# A nanobody against a polymerase beta nucleotidyltransferase domain

The target was a polymerase beta nucleotidyltransferase domain-containing protein from the Bacteroidota/Chlorobiota group.

Target sequence: MNILTQHIDQINKLCESNSVRNLFSFGSVNSNKFTIKSDIDLVVEIDDNDPISYAEKYFNLKFKLEELLHRRIDLLEQKAIRNRFLKSEIDRTKVIVYGKSNADLA

Starting nanobody, numbered sequentially: EVQLVESGGGLVQAGGSLRLSCAASGSNVSDYWVGWYRQAPGKQRVVVASIESDGSTHYSNSVKGRFTISRDNAKNTVYLQMNSLKPEDTAVYYCWLMAYGGKSYWGQGTQVTVSS

In silico complex, binder last:
């Protein structure tokens, strides 16, 4: 059971309050290479079209997750990922943490 | 490595003006979404202004008409001109940048204190 699963109820509440459509983990948090010193790599899609409120939700989510998990969070915006090697690596290793509904994920 | 250094904060009387600067290194401010948030003690972070790579600017309702975000690409610096300052504008102001790959950066902040 990884650190994200251990806090899933609180993570779900943070995602709901910040209009998160999808949250994925990737990288070491999904493997036995995860250590007490590892950062947590996440990819987020926030459902908000207003630039000011979007940025507020992004930073609120990032800092509240760091507070909850006591770890540095690399919170990447799915829509801003342009590097095809990074995108391919994320797609290969990503695990869903939060989705608005299971029907949206199917 | 992206680094952001804020400056220009200080103590000012209500109705006064300040100009904050955000000097960037390791990234060009013209290529990314850059903005400012502020945080008062015990309060949540509030995003006040942003400027996109295409030059589009956005403001929170609390600062519209009083604050102006701009950039100087030659100096790799983003500015926040703050006019008609109010005591409720008192906070630490942080510049932030959303870099390629979706990662975010921010500086150490600059204190703005507005006395009545």
């Amino acid at each position: 059971m990884n650190i994200l699963t251990q806090h899933i109820d609180q993570i779900n509440k943070l995602c709901e309050s910040n209009s998160v459509r999808n949250l994925f983990s990737f990288g070491s948090v999904n493997s036995n290479k995860f250590t007490i010193k590892s950062d947590i790599d996440l990819v987020v899609e926030i459902d908000d079209n207003d630039p000011i409120s979007y940025a507020e939700k992004y930073f609120n989510l990032k800092f509240k997750l760091e507070e909850l998990l006591h770890r540095r969070i690399d919170l990447l915006e799915q829509k801003a990922i342009r590097n095809r090697f990074l995108k391919s690596e994320i797609d290969r290793t990503k695990v869903i943490v939060y989705g608005k509904s299971n029907a949206d994920l199917a | 490595e992206v680094q952001l250094v804020e400056s220009g904060g200080g103590l000012v009387q209500a109705g006064g003006s300040l100009r904050l600067s955000c000097a960037a290194s390791g990234s060009n401010v013209s290529d990314y979404w850059v903005g400012w948030y502020r945080q008062a003690p015990g309060k949540q972070r509030v995003v006040v202004a942003s400027i996109e790579s295409d030059g589009s600017t956005h403001y929170s309702n609390s600062v519209k008409g009083r604050f102006t975000i701009s950039r100087d690409n030659a100096k790799n610096t983003v500015y926040l001109q703050m006019n008609s300052l109010k005591p409720e504008d008192t906070a630490v102001y942080y510049c932030w940048l959303m870099a390629y790959g979706g990662k975010s950066y921010w500086g150490q902040g600059t204190q703005v204190t507005v006395s009545s």

All complex structures and effects on binding were computed, not measured.

## The binding loops and the target's helices

Step 1 combined Tyr59Phe, Tyr100His and Ser104Glu, and the variant was predicted to bind worse. In CDR3, Tyr100 had packed against target Arg82 and Asn83 and hydrogen-bonded to their backbone; histidine made no lasting contact. Glu104 gained a salt bridge to target Lys62, evidently too little to compensate. Binder position 59, in CDR2, remained peripheral.

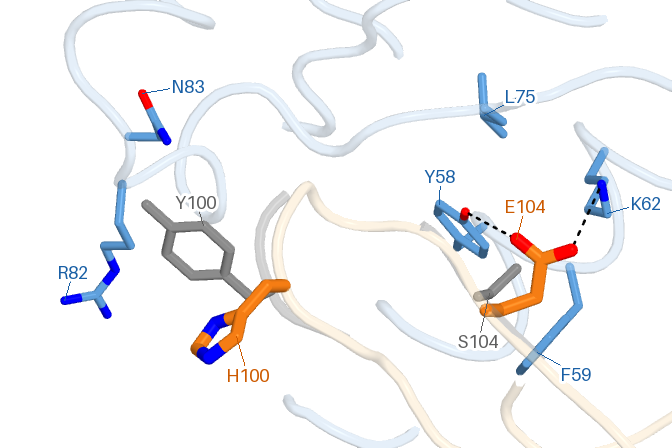
Ser104Glu and Tyr100His near target Tyr58, Lys62, Arg82 and Asn83, with old side chains gray, new ones orange and target residues blue. Dashes in these pictures mark polar contacts in a single prediction; only those that persist from model to model count as bonds in the text.

In step 2, with Trp33Thr, His58Gly and Tyr100His, predicted binding worsened sharply. No reliable complex emerged. Trp33 in CDR1 had covered target Pro51, Tyr54 and Ala55, and His58 in CDR2 had rested on target Pro51 and Ile52. Removing both rings probably left this hydrophobic patch poorly covered.

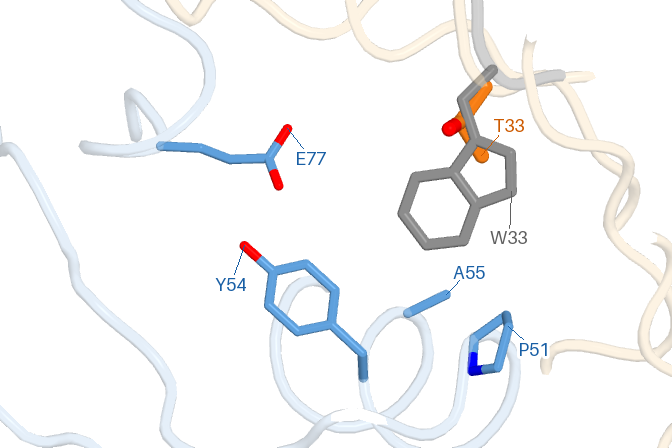
Trp33Thr beside target Pro51, Tyr54 and Ala55.

The Trp96Met and Gly101Gln form, in step 3, was expected to grip far less tightly. Its placement was uncertain. Methionine lacked the broad face that Trp96 had laid against target Ala55 and Phe59, while glutamine may have crowded target Leu76, Ile81 and Leu86, which Gly101 had only grazed.

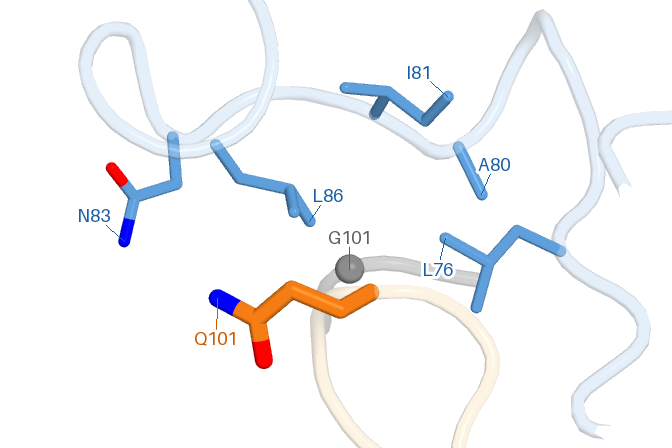
Gly101Gln near target Leu76, Ile81 and Leu86.

Step 4 paired Glu52Asp with Tyr100Lys and made little difference to the modelled interaction. Glu52 in CDR2 had merely brushed target Pro51, and neither new residue held a contact. Tyr100's hold on target Arg82 and Asn83 thus seemed dispensable, which left the loss in step 1 without a clear cause.

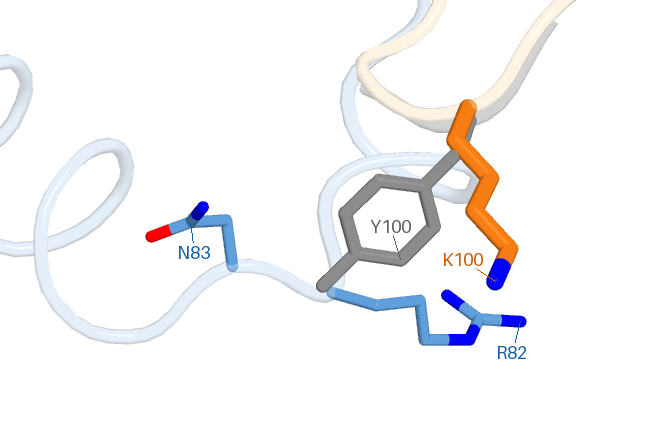
Tyr100Lys beside target Arg82 and Asn83.

## CDR3 and the target's aromatic patch

For Val34Thr with Ser104Ala, in step 5, predicted binding was about the same. Position 34 in CDR1 stayed off the interface. Like serine, Ala104 packed on target Tyr58 and Phe59, and it hydrogen-bonded to Tyr58 through its backbone, suggesting that the serine hydroxyl was unnecessary. The starting design remained the template.

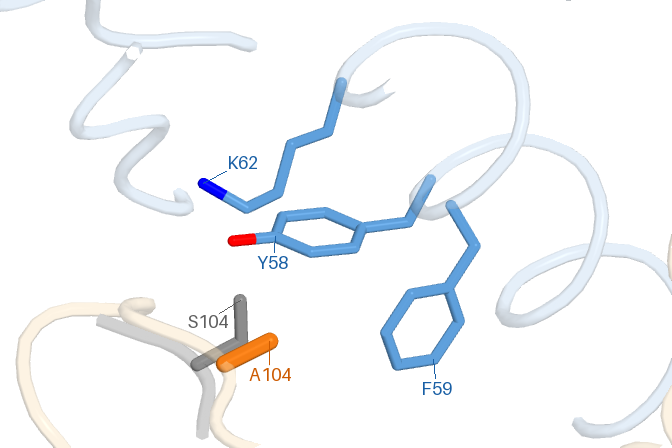
Ser104Ala against target Tyr58 and Phe59.

Step 6 introduced Met98Phe with Ser104Ala, and computed binding improved. Phe98 kept methionine's contacts with target Tyr58 and Phe59 and also reached target Glu77. Ala104 still packed on both rings, and framework Tyr37 and Trp106 now met target Phe59. A rigid aromatic side chain plausibly suited this aromatic surface, although neither substitution was tested alone. This variant became the template.

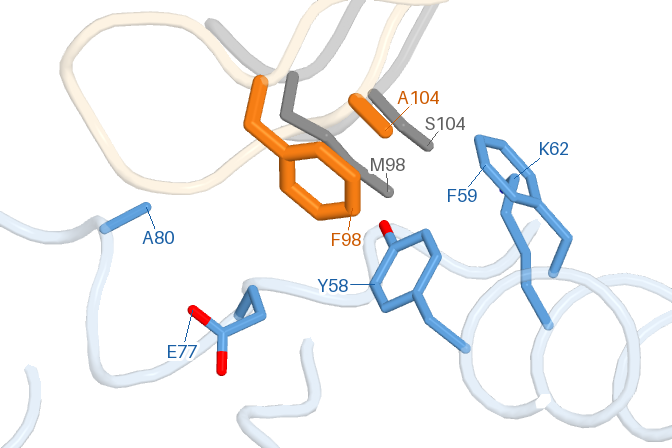
Met98Phe and Ser104Ala near target Tyr58, Phe59 and Glu77.

In step 7, the Glu52Phe, Tyr100Leu and Gly102Leu form held the target much less tightly in the prediction. Phe52 packed on target Pro51, and position 100 traded target Arg82 for Ala80. Gly102 had formed a backbone-to-backbone hydrogen bond with Glu77 on a target strand. Leucine lost it, and the new hydrophobic contacts apparently could not compensate.

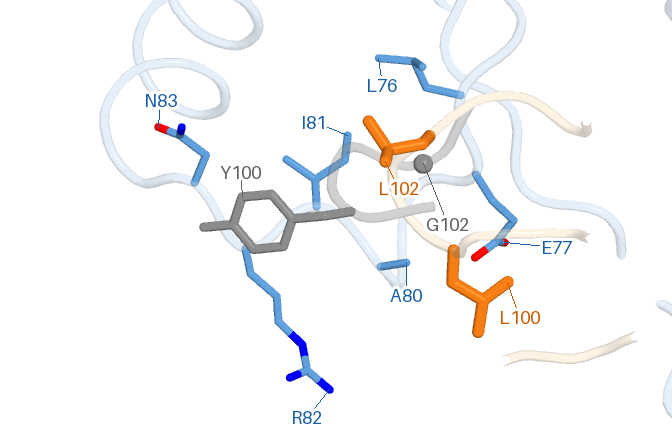
Gly102Leu and Tyr100Leu near target Glu77, Ala80 and Arg82.

Trp33Phe and Ala104Phe, in step 8, brought a large predicted loss. The complex could not be modelled with confidence. Phenylalanine offered less surface than Trp33 to target Pro51, Tyr54 and Ala55, and may have been too bulky where Ala104 had fitted against target Tyr58 and Phe59.

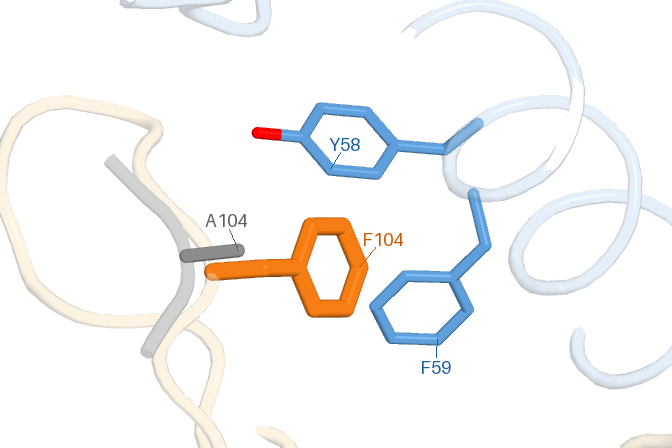
Ala104Phe beside target Tyr58 and Phe59.

With Phe98Leu and Tyr100Thr, step 9 was predicted to bind worse. Leu98 retained target Tyr58 but lost Phe59 and Glu77, while Thr100 let go of target Arg82. Leucine, though hydrophobic, seemed too short to span the patch that the ring had covered.

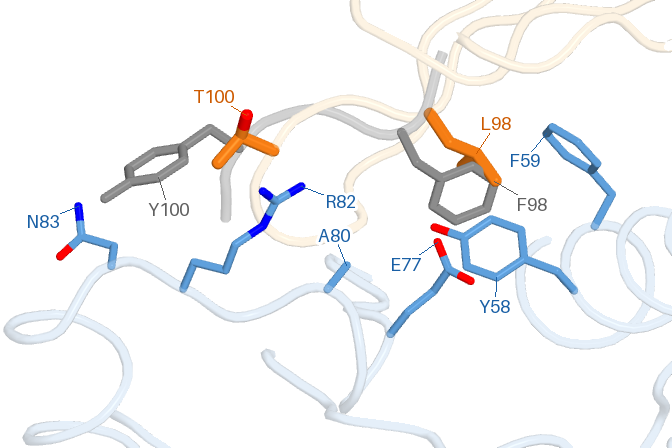
Phe98Leu and Tyr100Thr near target Tyr58, Phe59, Glu77 and Arg82.

## The target strand and neighboring helices

Step 10 made the single substitution Gly102Thr, and modelled binding worsened. The backbone hydrogen bond to target Glu77 disappeared, and threonine only skimmed target Leu75 and Leu76. Ala104 gained a backbone bond to target Tyr58, but the branched side chain probably disturbed the loop's pairing with the strand.

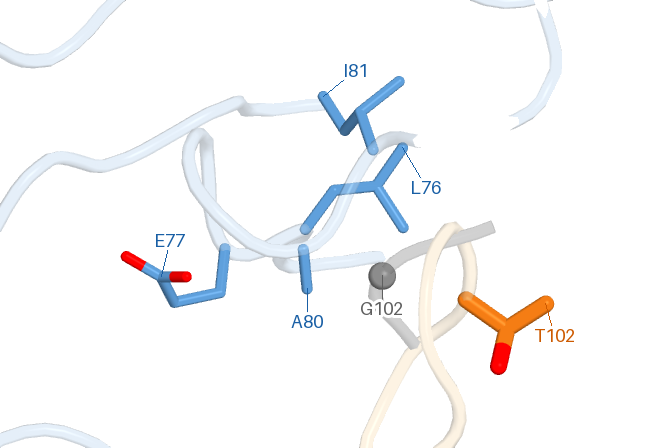
Gly102Thr beside target Leu76 and Glu77.

The step 11 form, carrying Glu52Trp, Phe98His and Tyr100Phe, was expected to grip far more weakly. No dependable arrangement was found. Polar histidine may have suited target Tyr58 and Phe59 poorly, but the added bulk near target Pro51 or the altered ring by target Arg82 could also have contributed.

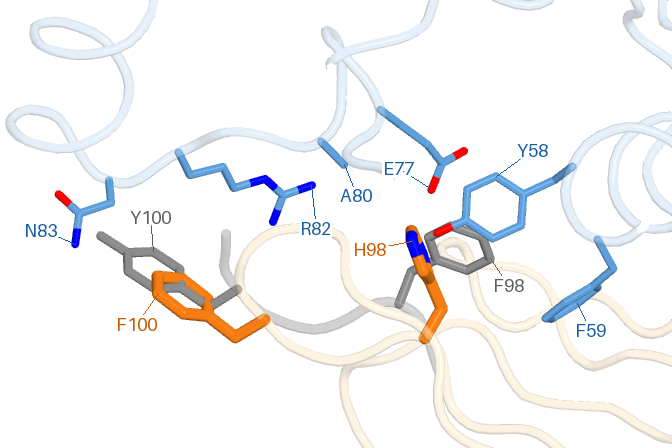
Phe98His and Tyr100Phe near target Tyr58, Phe59 and Arg82.

Step 12 combined Trp33Val, His58Ile and Tyr100Gln, with a steep drop in predicted binding. Docking was again uncertain. As in step 2, both rings around target Pro51 were gone, and branched hydrophobic replacements did not appear to suffice. Tyr100's ring beside target Arg82 had also been removed.

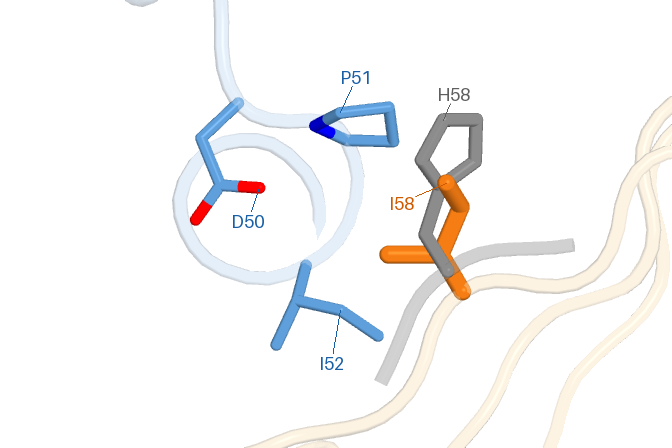
His58Ile beside target Pro51 and Ile52.

For Tyr59Ile with Phe98Trp, in step 13, the computed interface was much poorer. Binder position 59 still only brushed target Ile52. Trp98 reached target Tyr54 but left target Phe59, while Tyr100 lost target Arg82 and Gly102 lost its bond to target Glu77. The larger ring may have displaced CDR3.

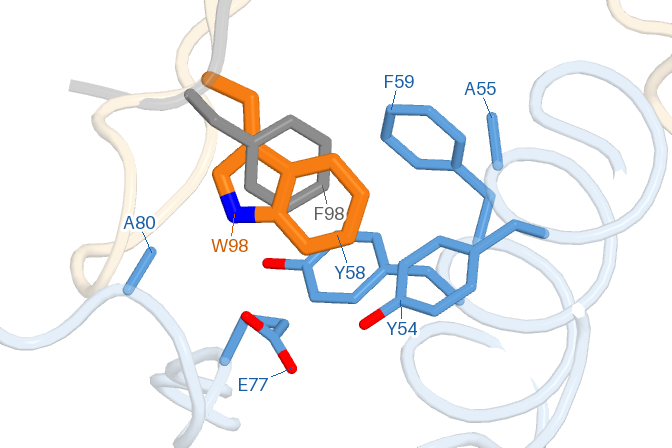
Phe98Trp near target Tyr54, Tyr58, Phe59 and Glu77.

## CDR2 and the target's Pro51 patch

Step 14 tested His58Phe alone, and predicted binding declined. Phenylalanine packed on target Pro51 and Ile52 just as histidine had, so the contacts did not explain the difference. Histidine's smaller size or polarity may have mattered.

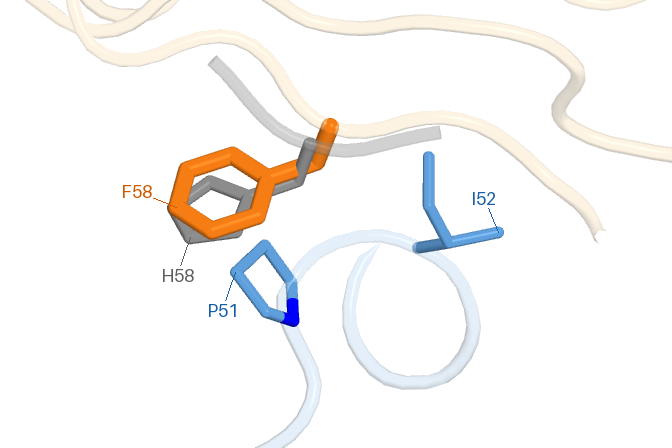
His58Phe against target Pro51 and Ile52.

The His58Met form, in step 15, was predicted to hold the target far less tightly. It yielded no credible complex. Together with step 14, this suggested that target Pro51 and Ile52 preferred a flat ring to a flexible chain, and histidine to phenylalanine.

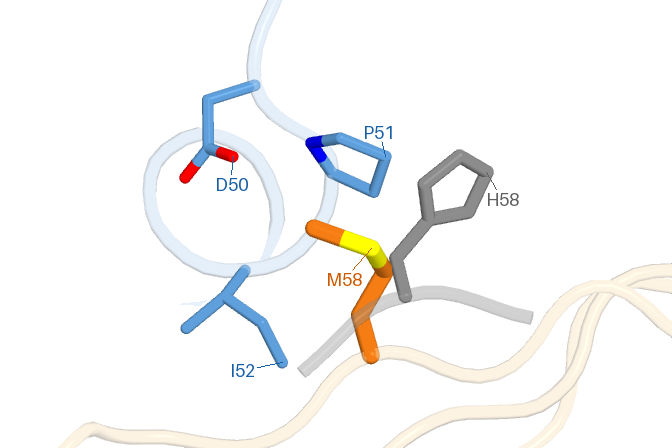
His58Met near target Asp50, Pro51 and Ile52.

Step 16 joined His58Met to Tyr59Trp and Gly102Tyr, giving a large computed loss. The binder's position was again unresolved. His58Met had done as much alone, so little could be learned about the added bulk near target Ile52 and Glu77.

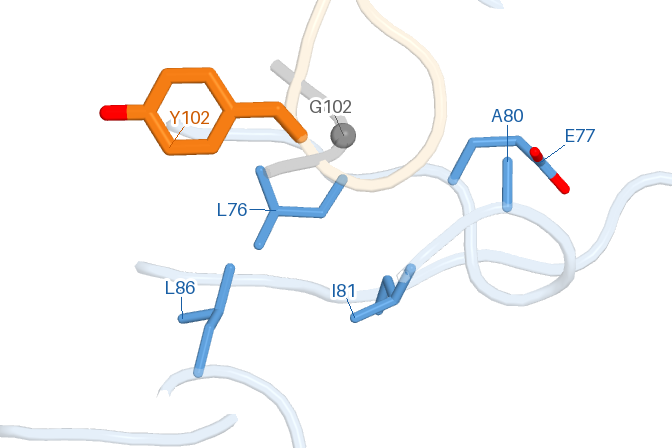
Gly102Tyr near target Leu76, Glu77, Ile81 and Leu86.

## The CDR3 tip and the target's Arg82 loop

With Trp96Phe, Gly101Tyr and Gly102Tyr, step 17 was modelled to bind worse. Phe96 still met target Ala55 and Phe59, while Tyr101 made no stable contact. Tyr102 packed on target Leu76, Ile81 and Leu86 and kept the backbone bond to Glu77, so that bond did not require glycine. The smaller ring at 96 or the bulk at 101 may have been costly, but the contacts left the cause open.

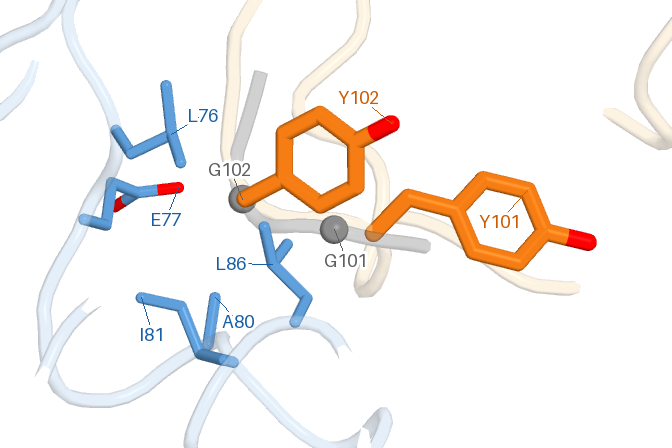
Gly102Tyr and Gly101Tyr near target Leu76, Glu77, Ile81 and Leu86.

Step 18 made only Gly101Ser, and predicted binding improved. Like glycine, serine lightly touched target Leu76, Ile81 and Leu86, so no new contact accounted for the gain. A small side chain may have steadied the loop without the bulk of glutamine or tyrosine. This variant became the template.

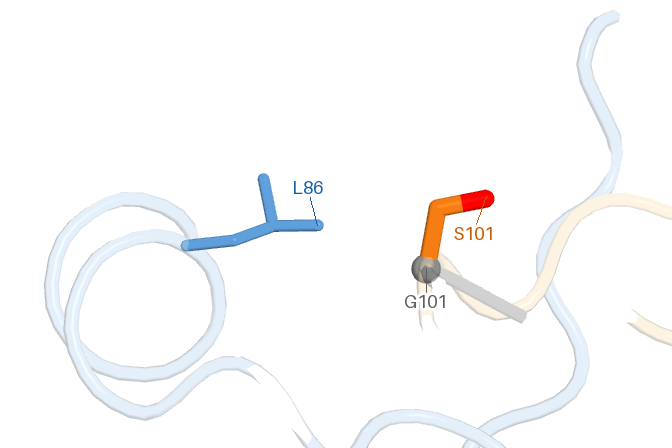
Gly101Ser beside target Leu86.

In step 19, the Tyr32Asn, Tyr100Gly and Lys103Arg form was expected to grip more tightly. In CDR1, where Tyr32 had made no steady contact, Asn32 hydrogen-bonded to target Arg82, as did the backbone of Asp31. Gly100 gave up the ring's packing but kept a backbone bond to Arg82. Arg103 preserved lysine's salt bridge to target Asp74 and no longer sat close to the like-charged target Arg72. Removing the tyrosines may have let CDR1 reach Arg82, though the individual effects were not separated. These substitutions were kept.

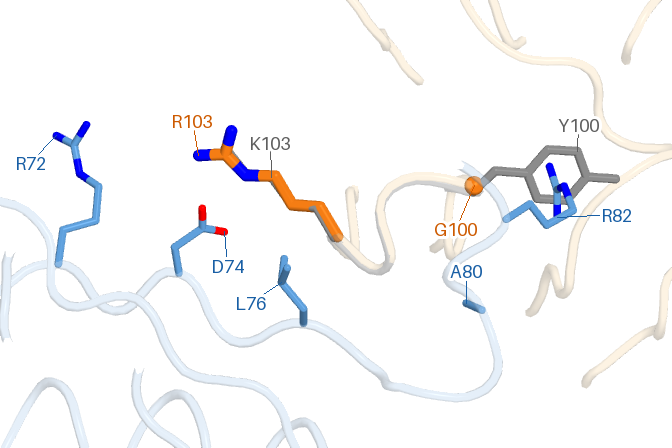
Tyr100Gly and Lys103Arg near target Arg72, Asp74 and Arg82.

## What the target wants

The best design carried Tyr32Asn, Met98Phe, Tyr100Gly, Gly101Ser, Lys103Arg and Ser104Ala. It had a confidently modelled interface and was predicted to bind far better than the start.

Final sequence: EVQLVESGGGLVQAGGSLRLSCAASGSNVSDNWVGWYRQAPGKQRVVVASIESDGSTHYSNSVKGRFTISRDNAKNTVYLQMNSLKPEDTAVYYCWLFAGSGRAYWGQGTQVTVSS

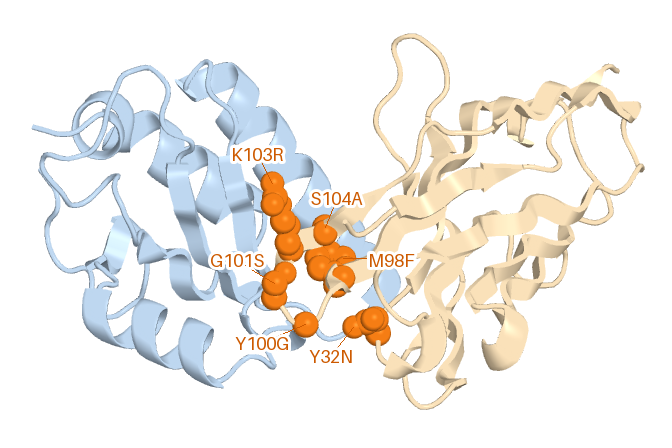
The whole final complex, with the target pale blue, the binder pale orange and side chains that differ from the start as orange spheres.

The predictions favored rings over the target's helices: binder Trp33 and His58 around target Pro51, Trp96 on target Ala55 and Phe59, and Phe98 across target Tyr58 and Phe59, with a small Ala104 alongside. Framework Tyr37, Arg45, Val47 and Trp106 extended this surface but were never varied.

Along the target's strand and loop, the favored design used polar contacts: a backbone bond from binder Gly102 to target Glu77, a positive charge at 103 facing target Asp74, and hydrogen bonds from Asp31, Asn32 and Gly100 to target Arg82. Position 100 needed no ring, and a small serine suited 101.

The predictions argued most directly against phenylalanine or methionine at binder position 58 and threonine at 102. Evidence from combined substitutions also discouraged shrinking Trp33 or Trp96, replacing Phe98 with leucine, histidine or tryptophan, and placing large side chains at 101 or a bulky ring at 104.